Side-chain choices in a minibinder against an ArsR-type protein

An aspartate stood out at this binding site, a negative charge on a helical surface rich in leucine and valine. It belonged to the target, an HTH arsR-type domain-containing protein from Actinomycetota.

Target sequence: MKTPLYQVKAEFFKTLGHPVRIRVLELLSQREHAVAEMLPEVGVEPANLSQQLAVLRRAGLVTTRKEGSSVYYSLTSPRVAELLRVAREILTGVLSDQIQLLEDLTNSADR

The starting design, a two-helix minibinder of 78 residues: SEEAEEAEAEVQAEIAFLSEMLREIFENYRKEQLEAIEEEYGDKLSPEQLALARRHLNRRVAEGLEEMLAFIREKMTQ

Backbone model:
């Protein structure tokens, strides 16, 4: 039996549309996190975060390691982390340009 | 040669996977920023100024996505 990678990727596309999962991936792109560290950053109920982490783990995006009684999550691949960091830098630049434009438009609205 | 074909198929699947991930991230970003423009500036700017701001956002997001997709092809084919 084979579970083709392209079949797993179809499920992944649906997975990334969730805002909590995107926020989790942003946190993990910086360093690994225990669940307790993620909770205050994502602002959702613990059961909700656990569900989102399970979805990400089943999709192969995150992996875990245990240290004592804590479970730490990290991105499965340095390549995923690198792409997310570069995407964040590009989108930060887009945001900055957009804010400047909106400020200029507001200041010269009668021009 | 069977091993090489499977390895190539895995690389192509990974490129498609990462590309779709980035398209979704950029699309979600675009949607969130369009909503923010309407909510924060909808009654502060003229209709023409709002259209300009939305057009600028769409263009910059599309340009950023194209840069990311080119980056993936460059990284994955070396």
């Amino acid at each position: 039996m084979k579970t083709p990678l392209y079949q797993v990727k179809a499920e992944f596309f649906k997975t990334l549309g969730h805002p909590v999962r995107i926020r989790v991936l942003e946190l993990l792109s910086q360093r690994e996190h225990a669940v307790a560290e993620m909770l205050p950053e994502v602002g959702v109920e613990p059961a909700n975060l656990s569900q989102q982490l399970a979805v990400l783990r089943r999709a192969g995006l995150v992996t875990t390691r245990k240290e004592g009684s804590s479970v730490y999550y990290s991105l499965t691949s340095p390549r995923v982390a690198e792409l997310l960091r570069v995407a964040r830098e590009i989108l930060t630049g887009v945001l900055s340009d957009q804010i400047q434009l909106l400020e200029d438009l507001t200041n010269s609205a009668d021009r | 040669s069977e091993e090489a074909e499977e390895a190539e198929a895995e690389v192509q699947a990974e490129i498609a996977f990462l590309s779709e991930m980035l398209r979704e991230i950029f699309e979600n970003y675009r949607k969130e920023q369009l909503e923010a423009i309407e909510e924060e500036y909808g009654d502060k700017l003229s209709p023409e100024q709002l259209a300009l701001a939305r057009r600028h956002l769409n263009r910059r997001v599309a340009e950023g996505l194209e840069e990311m997709l080119a980056f993936i092809r460059e990284k994955m084919t070396q």

All structures and binding outcomes here were computed from models, and none was measured. Each trial edited the running best, which changed only when a variant ranked above it.

In trial 1, I25Q was predicted to be affinity-neutral. On the binder's first helix, isoleucine had grazed target Leu84 and Leu91, whereas glutamine grazed Arg21. The pose shifted and binder Tyr29 lost a hydrogen bond to the target backbone, at no evident cost.

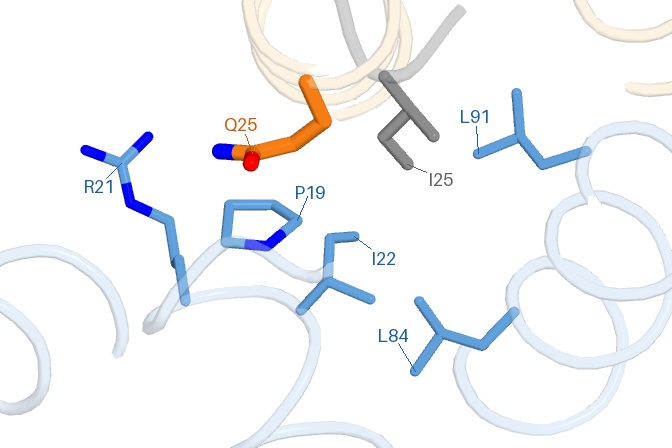
I25Q, with the old side chain in gray, the new one in orange, and target residues including Arg21, Leu84 and Leu91 in blue. Throughout, dashed lines are the polar contacts of just the one model drawn; a bond that most other predictions lack is treated as absent in the text.

With L18M in trial 2, the binder was expected to bind as before. This first-helix leucine had rested on target Leu83, and methionine also reached Leu61 and Val80. The wider nonpolar contact brought no advantage.

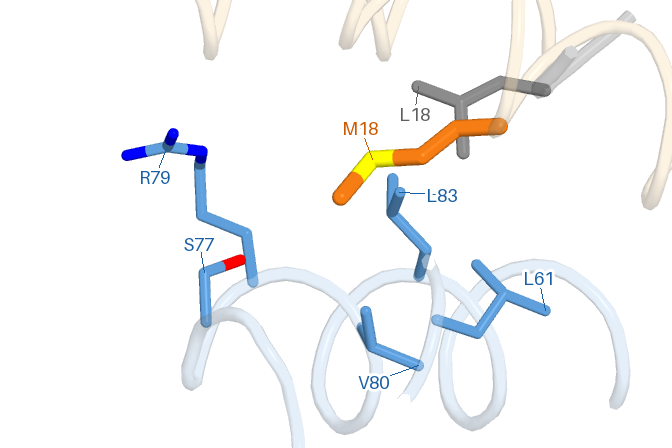
L18M near target Leu61, Val80 and Leu83.

Trial 3, F17R/Y29W, roughly matched the running best in predicted binding. At binder position 17, arginine traded contacts with target Lys9, Phe12 and Leu61 for packing and a backbone hydrogen bond at Ala59. Tryptophan gave up tyrosine's hydrogen bonds to the target backbone but covered Leu16, Leu91, Val94 and Leu95. Gains and losses may have balanced.

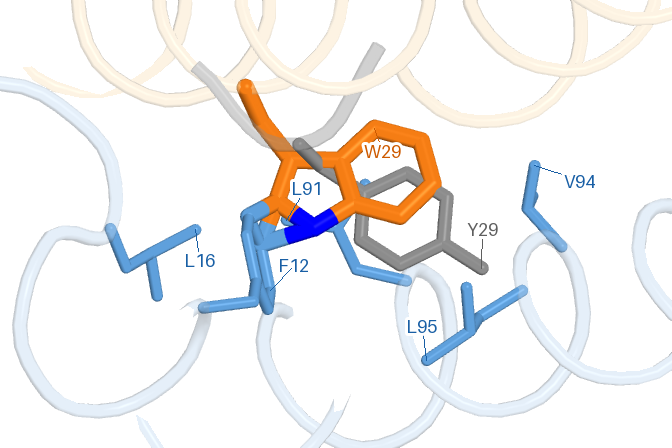
Y29W among target Leu16, Leu91, Val94 and Leu95.

In trial 4, L22F/I72T was predicted to enhance affinity and became the running best. Leucine on the first helix had scarcely reached target Ala87, while phenylalanine lay against Leu83, Leu84 and Ala87. On the second helix, threonine kept isoleucine's contact with target Leu83, which binder Lys75 and Met76 now also met. The ring plausibly filled a nonpolar gap, although neither edit was tested alone.

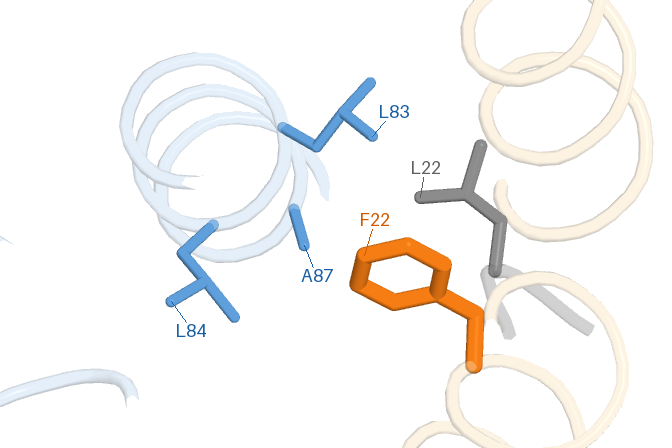
L22F beside target Leu83, Leu84 and Ala87.

Carrying R60P/E67L in trial 5, the binder was expected to bind far less readily. On its second helix, Arg60 had touched target Val94 and formed a salt bridge with Asp97, while binder Glu67 had leaned on target Ile90. The variant could not be placed reliably. Proline removed the positive charge and may also have distorted the helix.

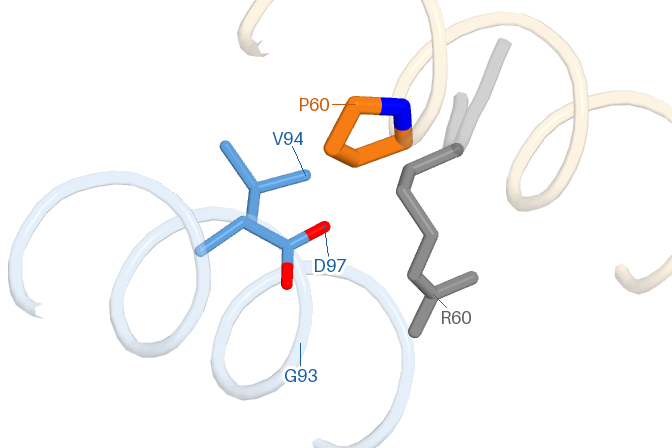
R60P near target Gly93, Val94 and Asp97.

Trial 6 repeated I25Q, which this time outperformed the running best in the predictions and was kept. Isoleucine now lay against target Phe13 and Ile22, and glutamine against Ile22 and Leu91. The position had different neighbors than in trial 1, which may explain why the same edit fared differently.

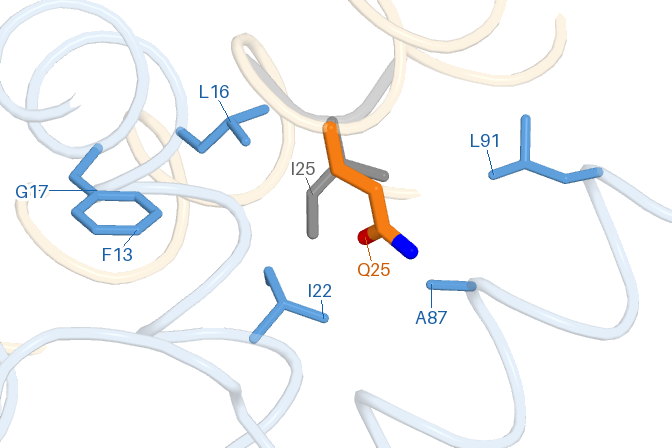
I25Q among target Phe13, Ile22 and Leu91.

In trial 7, M21V/R60E was predicted to reduce affinity sharply. Binder Met21, on the first helix, had nestled against target Ile22 and Leu25, and binder Arg60 had paired with target Asp97. No dependable pose emerged. Valine shortened one side chain and glutamate reversed the other's charge, so either could have been responsible.

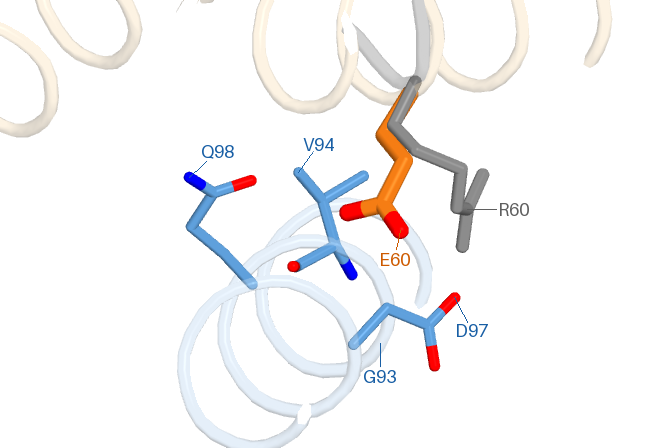
R60E overlaid on the earlier pose, near target Val94, Asp97 and Gln98.

With Y29F/H56N in trial 8, the modelled binder bound about as readily as before. Phenylalanine lost tyrosine's hydrogen bond to the backbone of target Leu95 but packed against that residue. On the second helix, asparagine preserved histidine's hydrogen bond to target Gln98 and contact with Leu101, while letting go of Asp97. Both replacements apparently retained enough of the original roles.

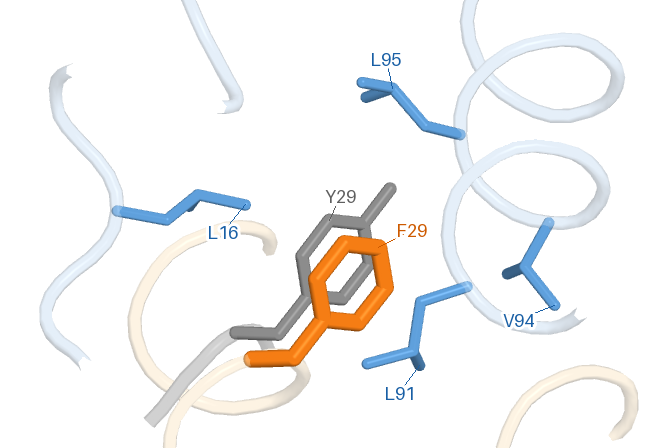
Y29F beside target Leu91, Val94 and Leu95.

Trial 9, R60E alone, fell far below the running best in predicted binding. Arginine's salt bridge to target Asp97 was no longer possible, and the model found no trustworthy arrangement. Repulsion between two acidic side chains was a likely factor. This edit could by itself have accounted for trial 7, leaving the effect of M21V unknown.

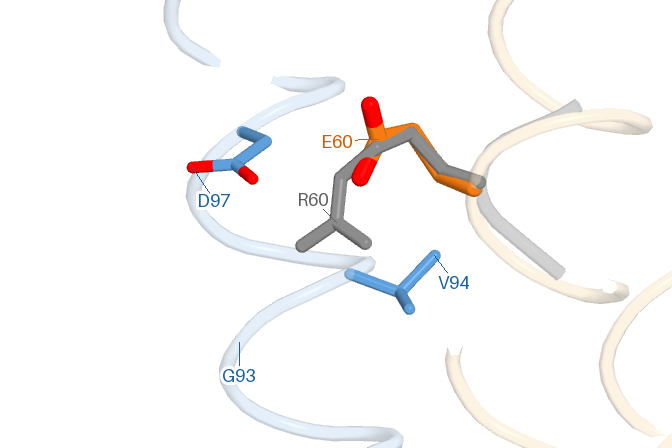
R60E superimposed on the earlier pose, with target Gly93, Val94 and Asp97.

In trial 10, M68D/F71L was computed to be strongly affinity-reducing. From the binder's second helix, Met68 had covered target Leu83, Val86, Ala87 and Ile90, and the phenylalanine had met target Glu82, Leu83 and Val86. The variant's placement was uncertain. Burying aspartate in so oily a patch would probably be costly, though the smaller leucine may have contributed.

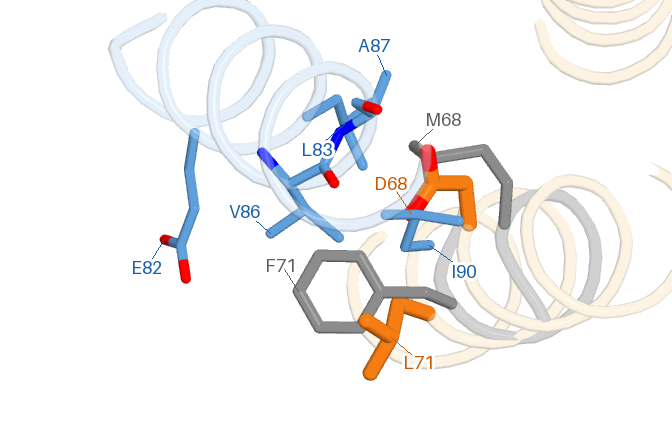
M68D/F71L overlaid on the earlier pose, facing target Leu83, Val86, Ala87 and Ile90.

Given L18Y in trial 11, the binder was expected to bind much less readily. Leucine had touched target Leu61, and tyrosine added Val80 and Leu83. However, binder Phe17 lost target Val55 and Leu56, and binder Met21 exchanged target Ile22 for Leu61. Since flexible methionine had earlier reached the same residues as tyrosine without penalty, the rigid ring may have displaced its neighbors.

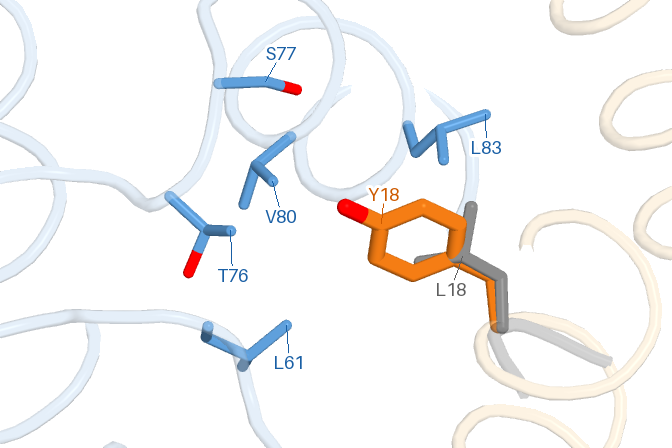
L18Y near target Leu61, Val80 and Leu83, with the old binder laid onto the new pose.

Trial 12, I37V, was predicted to stand level with the running best. Both side chains reached target Leu102 from the first helix, so the extra carbon seemed dispensable. Binder Gln49 lost its hydrogen bond to the backbone of target Leu105 without apparent harm.

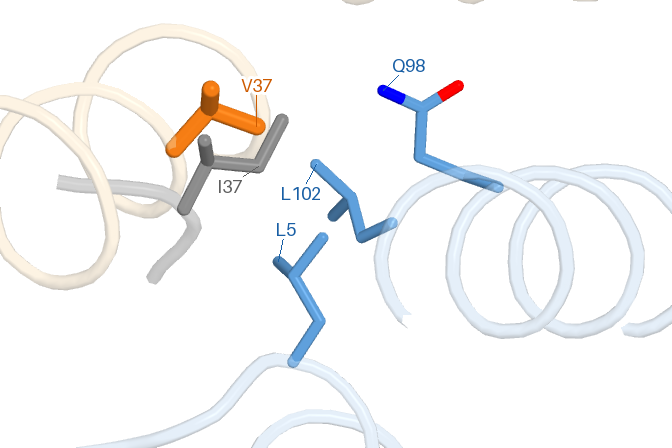
I37V near target Leu5, Gln98 and Leu102.

In trial 13, F22W lowered predicted affinity. Tryptophan kept phenylalanine's contacts with target Leu83 and Ala87 and added Ile22 and Leu84, but binder Gln25 parted from target Leu91. The larger ring may have crowded a space that suited phenylalanine.

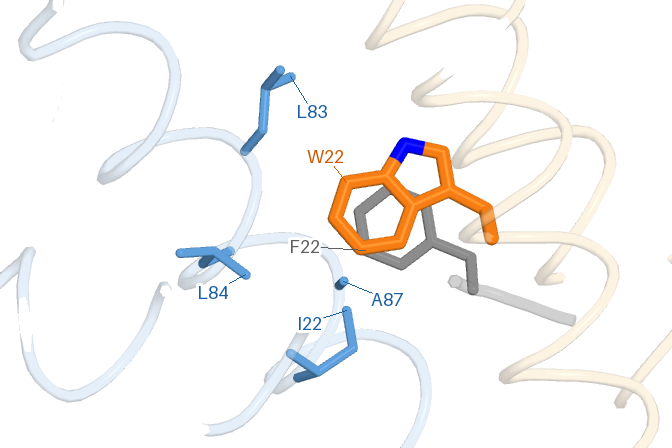
F22W among target Ile22, Leu83, Leu84 and Ala87.

With Q78N in trial 14, binding was expected to stay much the same. The binder's last residue went from brushing target Arg79 to forming a backbone hydrogen bond with it. Such a bond at a probably mobile chain end may have been worth little.

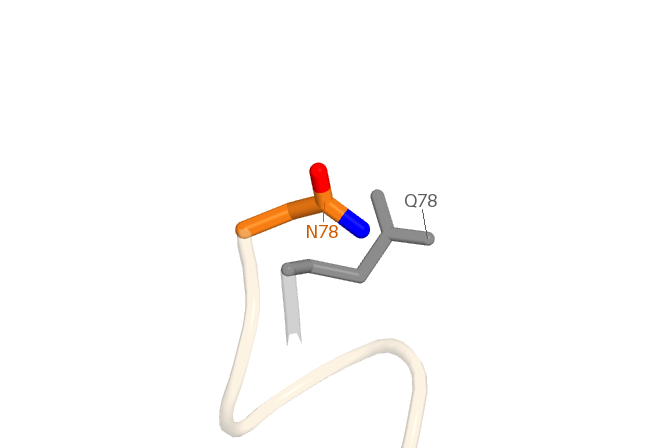
Q78N, with no target residue close enough to be drawn.

Trial 15, E14Q/K75E, surpassed the running best in predicted binding and was carried forward. Binder position 14 only skimmed target Ala59 and Gly60, before and after. At position 75, glutamate gave up lysine's salt bridge to target Glu82, stayed against Arg79 and Leu83, and gained a backbone hydrogen bond to Arg79. Binder Leu18 also picked up target Leu83. A negative charge may have suited the nearby arginine, but the two edits were never separated.

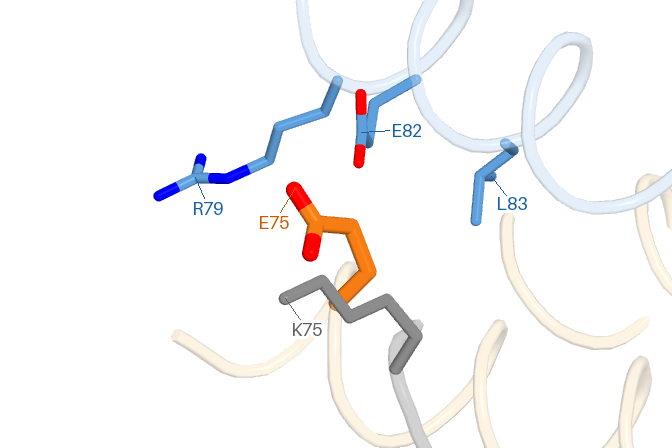
K75E beside target Arg79, Glu82 and Leu83.

In trial 16, Y29W alone was computed to be affinity-neutral. Tryptophan lost the hydrogen bonds to the backbone of target Leu91 and Leu95, while extending its packing to Phe12 and Leu95. As with phenylalanine, nonpolar contact seemed to compensate.

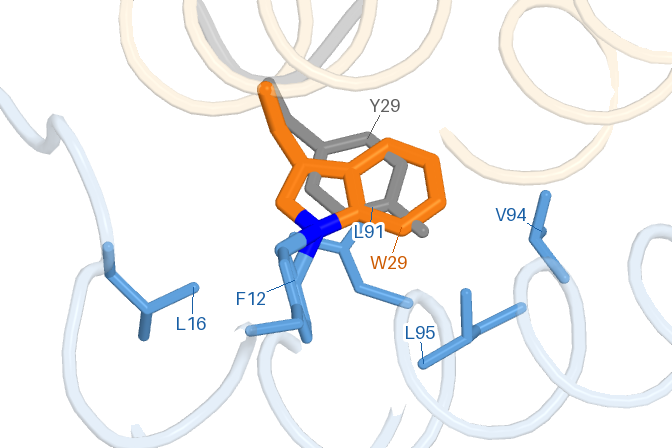
Y29W among target Phe12, Leu91, Val94 and Leu95.

Bearing Q49F in trial 17, the binder was predicted to bind about as before. Early in the second helix, glutamine had touched target Leu105 and hydrogen-bonded to its backbone. Phenylalanine instead spread across target Leu105, Ser108 and Ala109, apparently an even exchange.

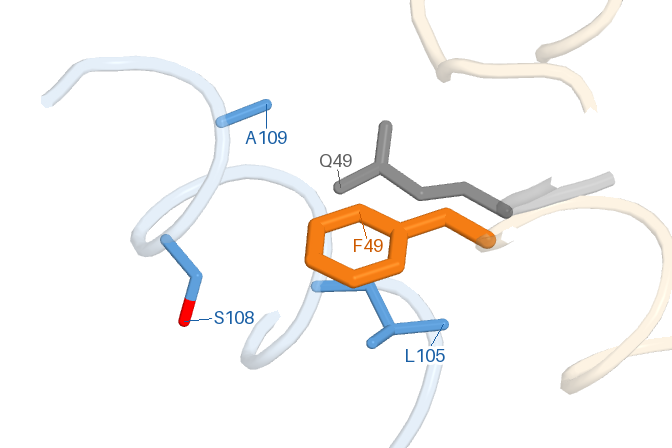
Q49F beside target Leu105, Ser108 and Ala109.

Trial 18, M68Y/E75W, trailed the running best by a wide predicted margin. Tyrosine retained methionine's contacts with target Ala87 and Ile90 but lost Leu83 and Val86. Tryptophan remained against target Arg79 and Leu83 without the backbone hydrogen bond. Binder Glu24 also lost its salt bridge to target Arg21, suggesting that added bulk at one or both positions had unsettled the first helix too.

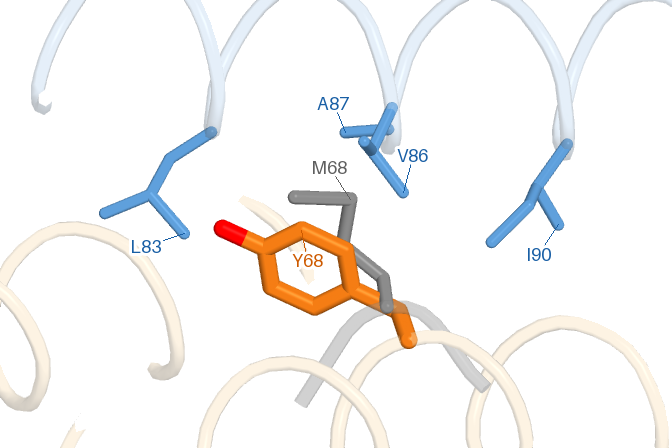
M68Y facing target Leu83, Val86, Ala87 and Ile90.

In trial 19, F26R/Y41F was predicted to cut affinity severely. On the binder's first helix, Phe26 had lain against target Ile90 and Leu91, and the tyrosine against target Leu102. No reliable complex was obtained. A charge facing nonpolar residues seemed a likelier cause than a missing hydroxyl, although neither edit was isolated.

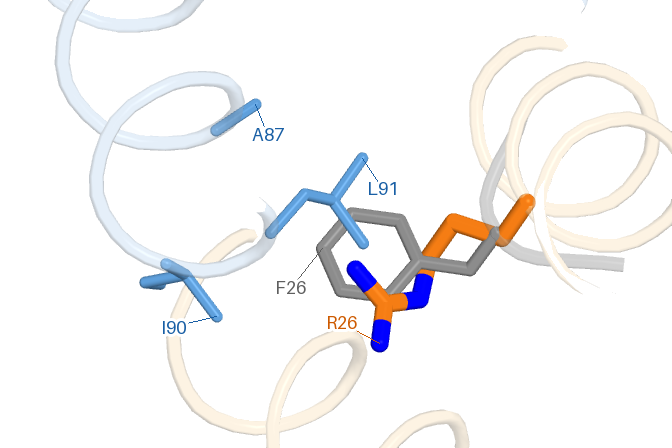
F26R overlaid on the earlier pose, near target Ala87, Ile90 and Leu91.

The best design overall came from trial 15 and carried E14Q/L22F/I25Q/I72T/K75E. It ranked far above the start in predicted binding, with a confidently modelled interface.

Its sequence: SEEAEEAEAEVQAQIAFLSEMFREQFENYRKEQLEAIEEEYGDKLSPEQLALARRHLNRRVAEGLEEMLAFTREEMTQ

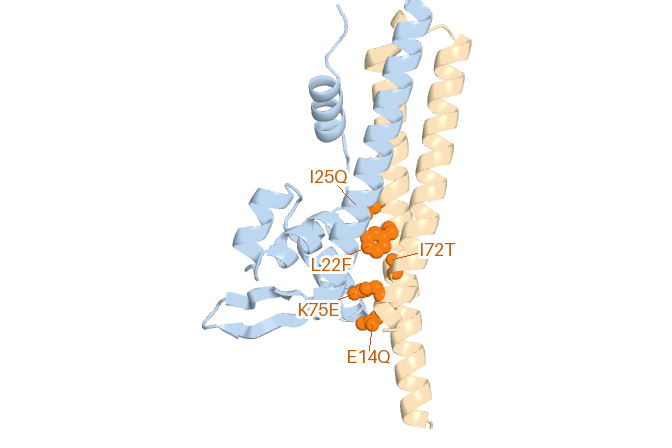
The final complex, with the target in pale blue, the binder in pale orange and the side chains that differ from the start as orange spheres.

Taken together, the predictions favored a binder with arginine at position 60, opposite target Asp97, and well-fitted nonpolar side chains along the target stretch from Leu83 to Leu91. Binder Phe22, Phe26, Met68 and Phe71 supplied that packing, though the evidence for the last three came from paired edits. Binder Phe17, Leu18 and Met21 covered further nonpolar surface, while binder Gln25 hydrogen-bonded to target His18 in the final model. Binder Glu75 was favored in company with Gln14, and Thr72 with Phe22.

The predictions tolerated any of the three aromatic residues tried at binder position 29, as well as the changes at 37, 49 and 78. They argued against glutamate at 60 and oversized rings at 18 and 22, and, less directly, against proline at 60, charge at 26 or 68, and extra bulk at 68 and 75 together.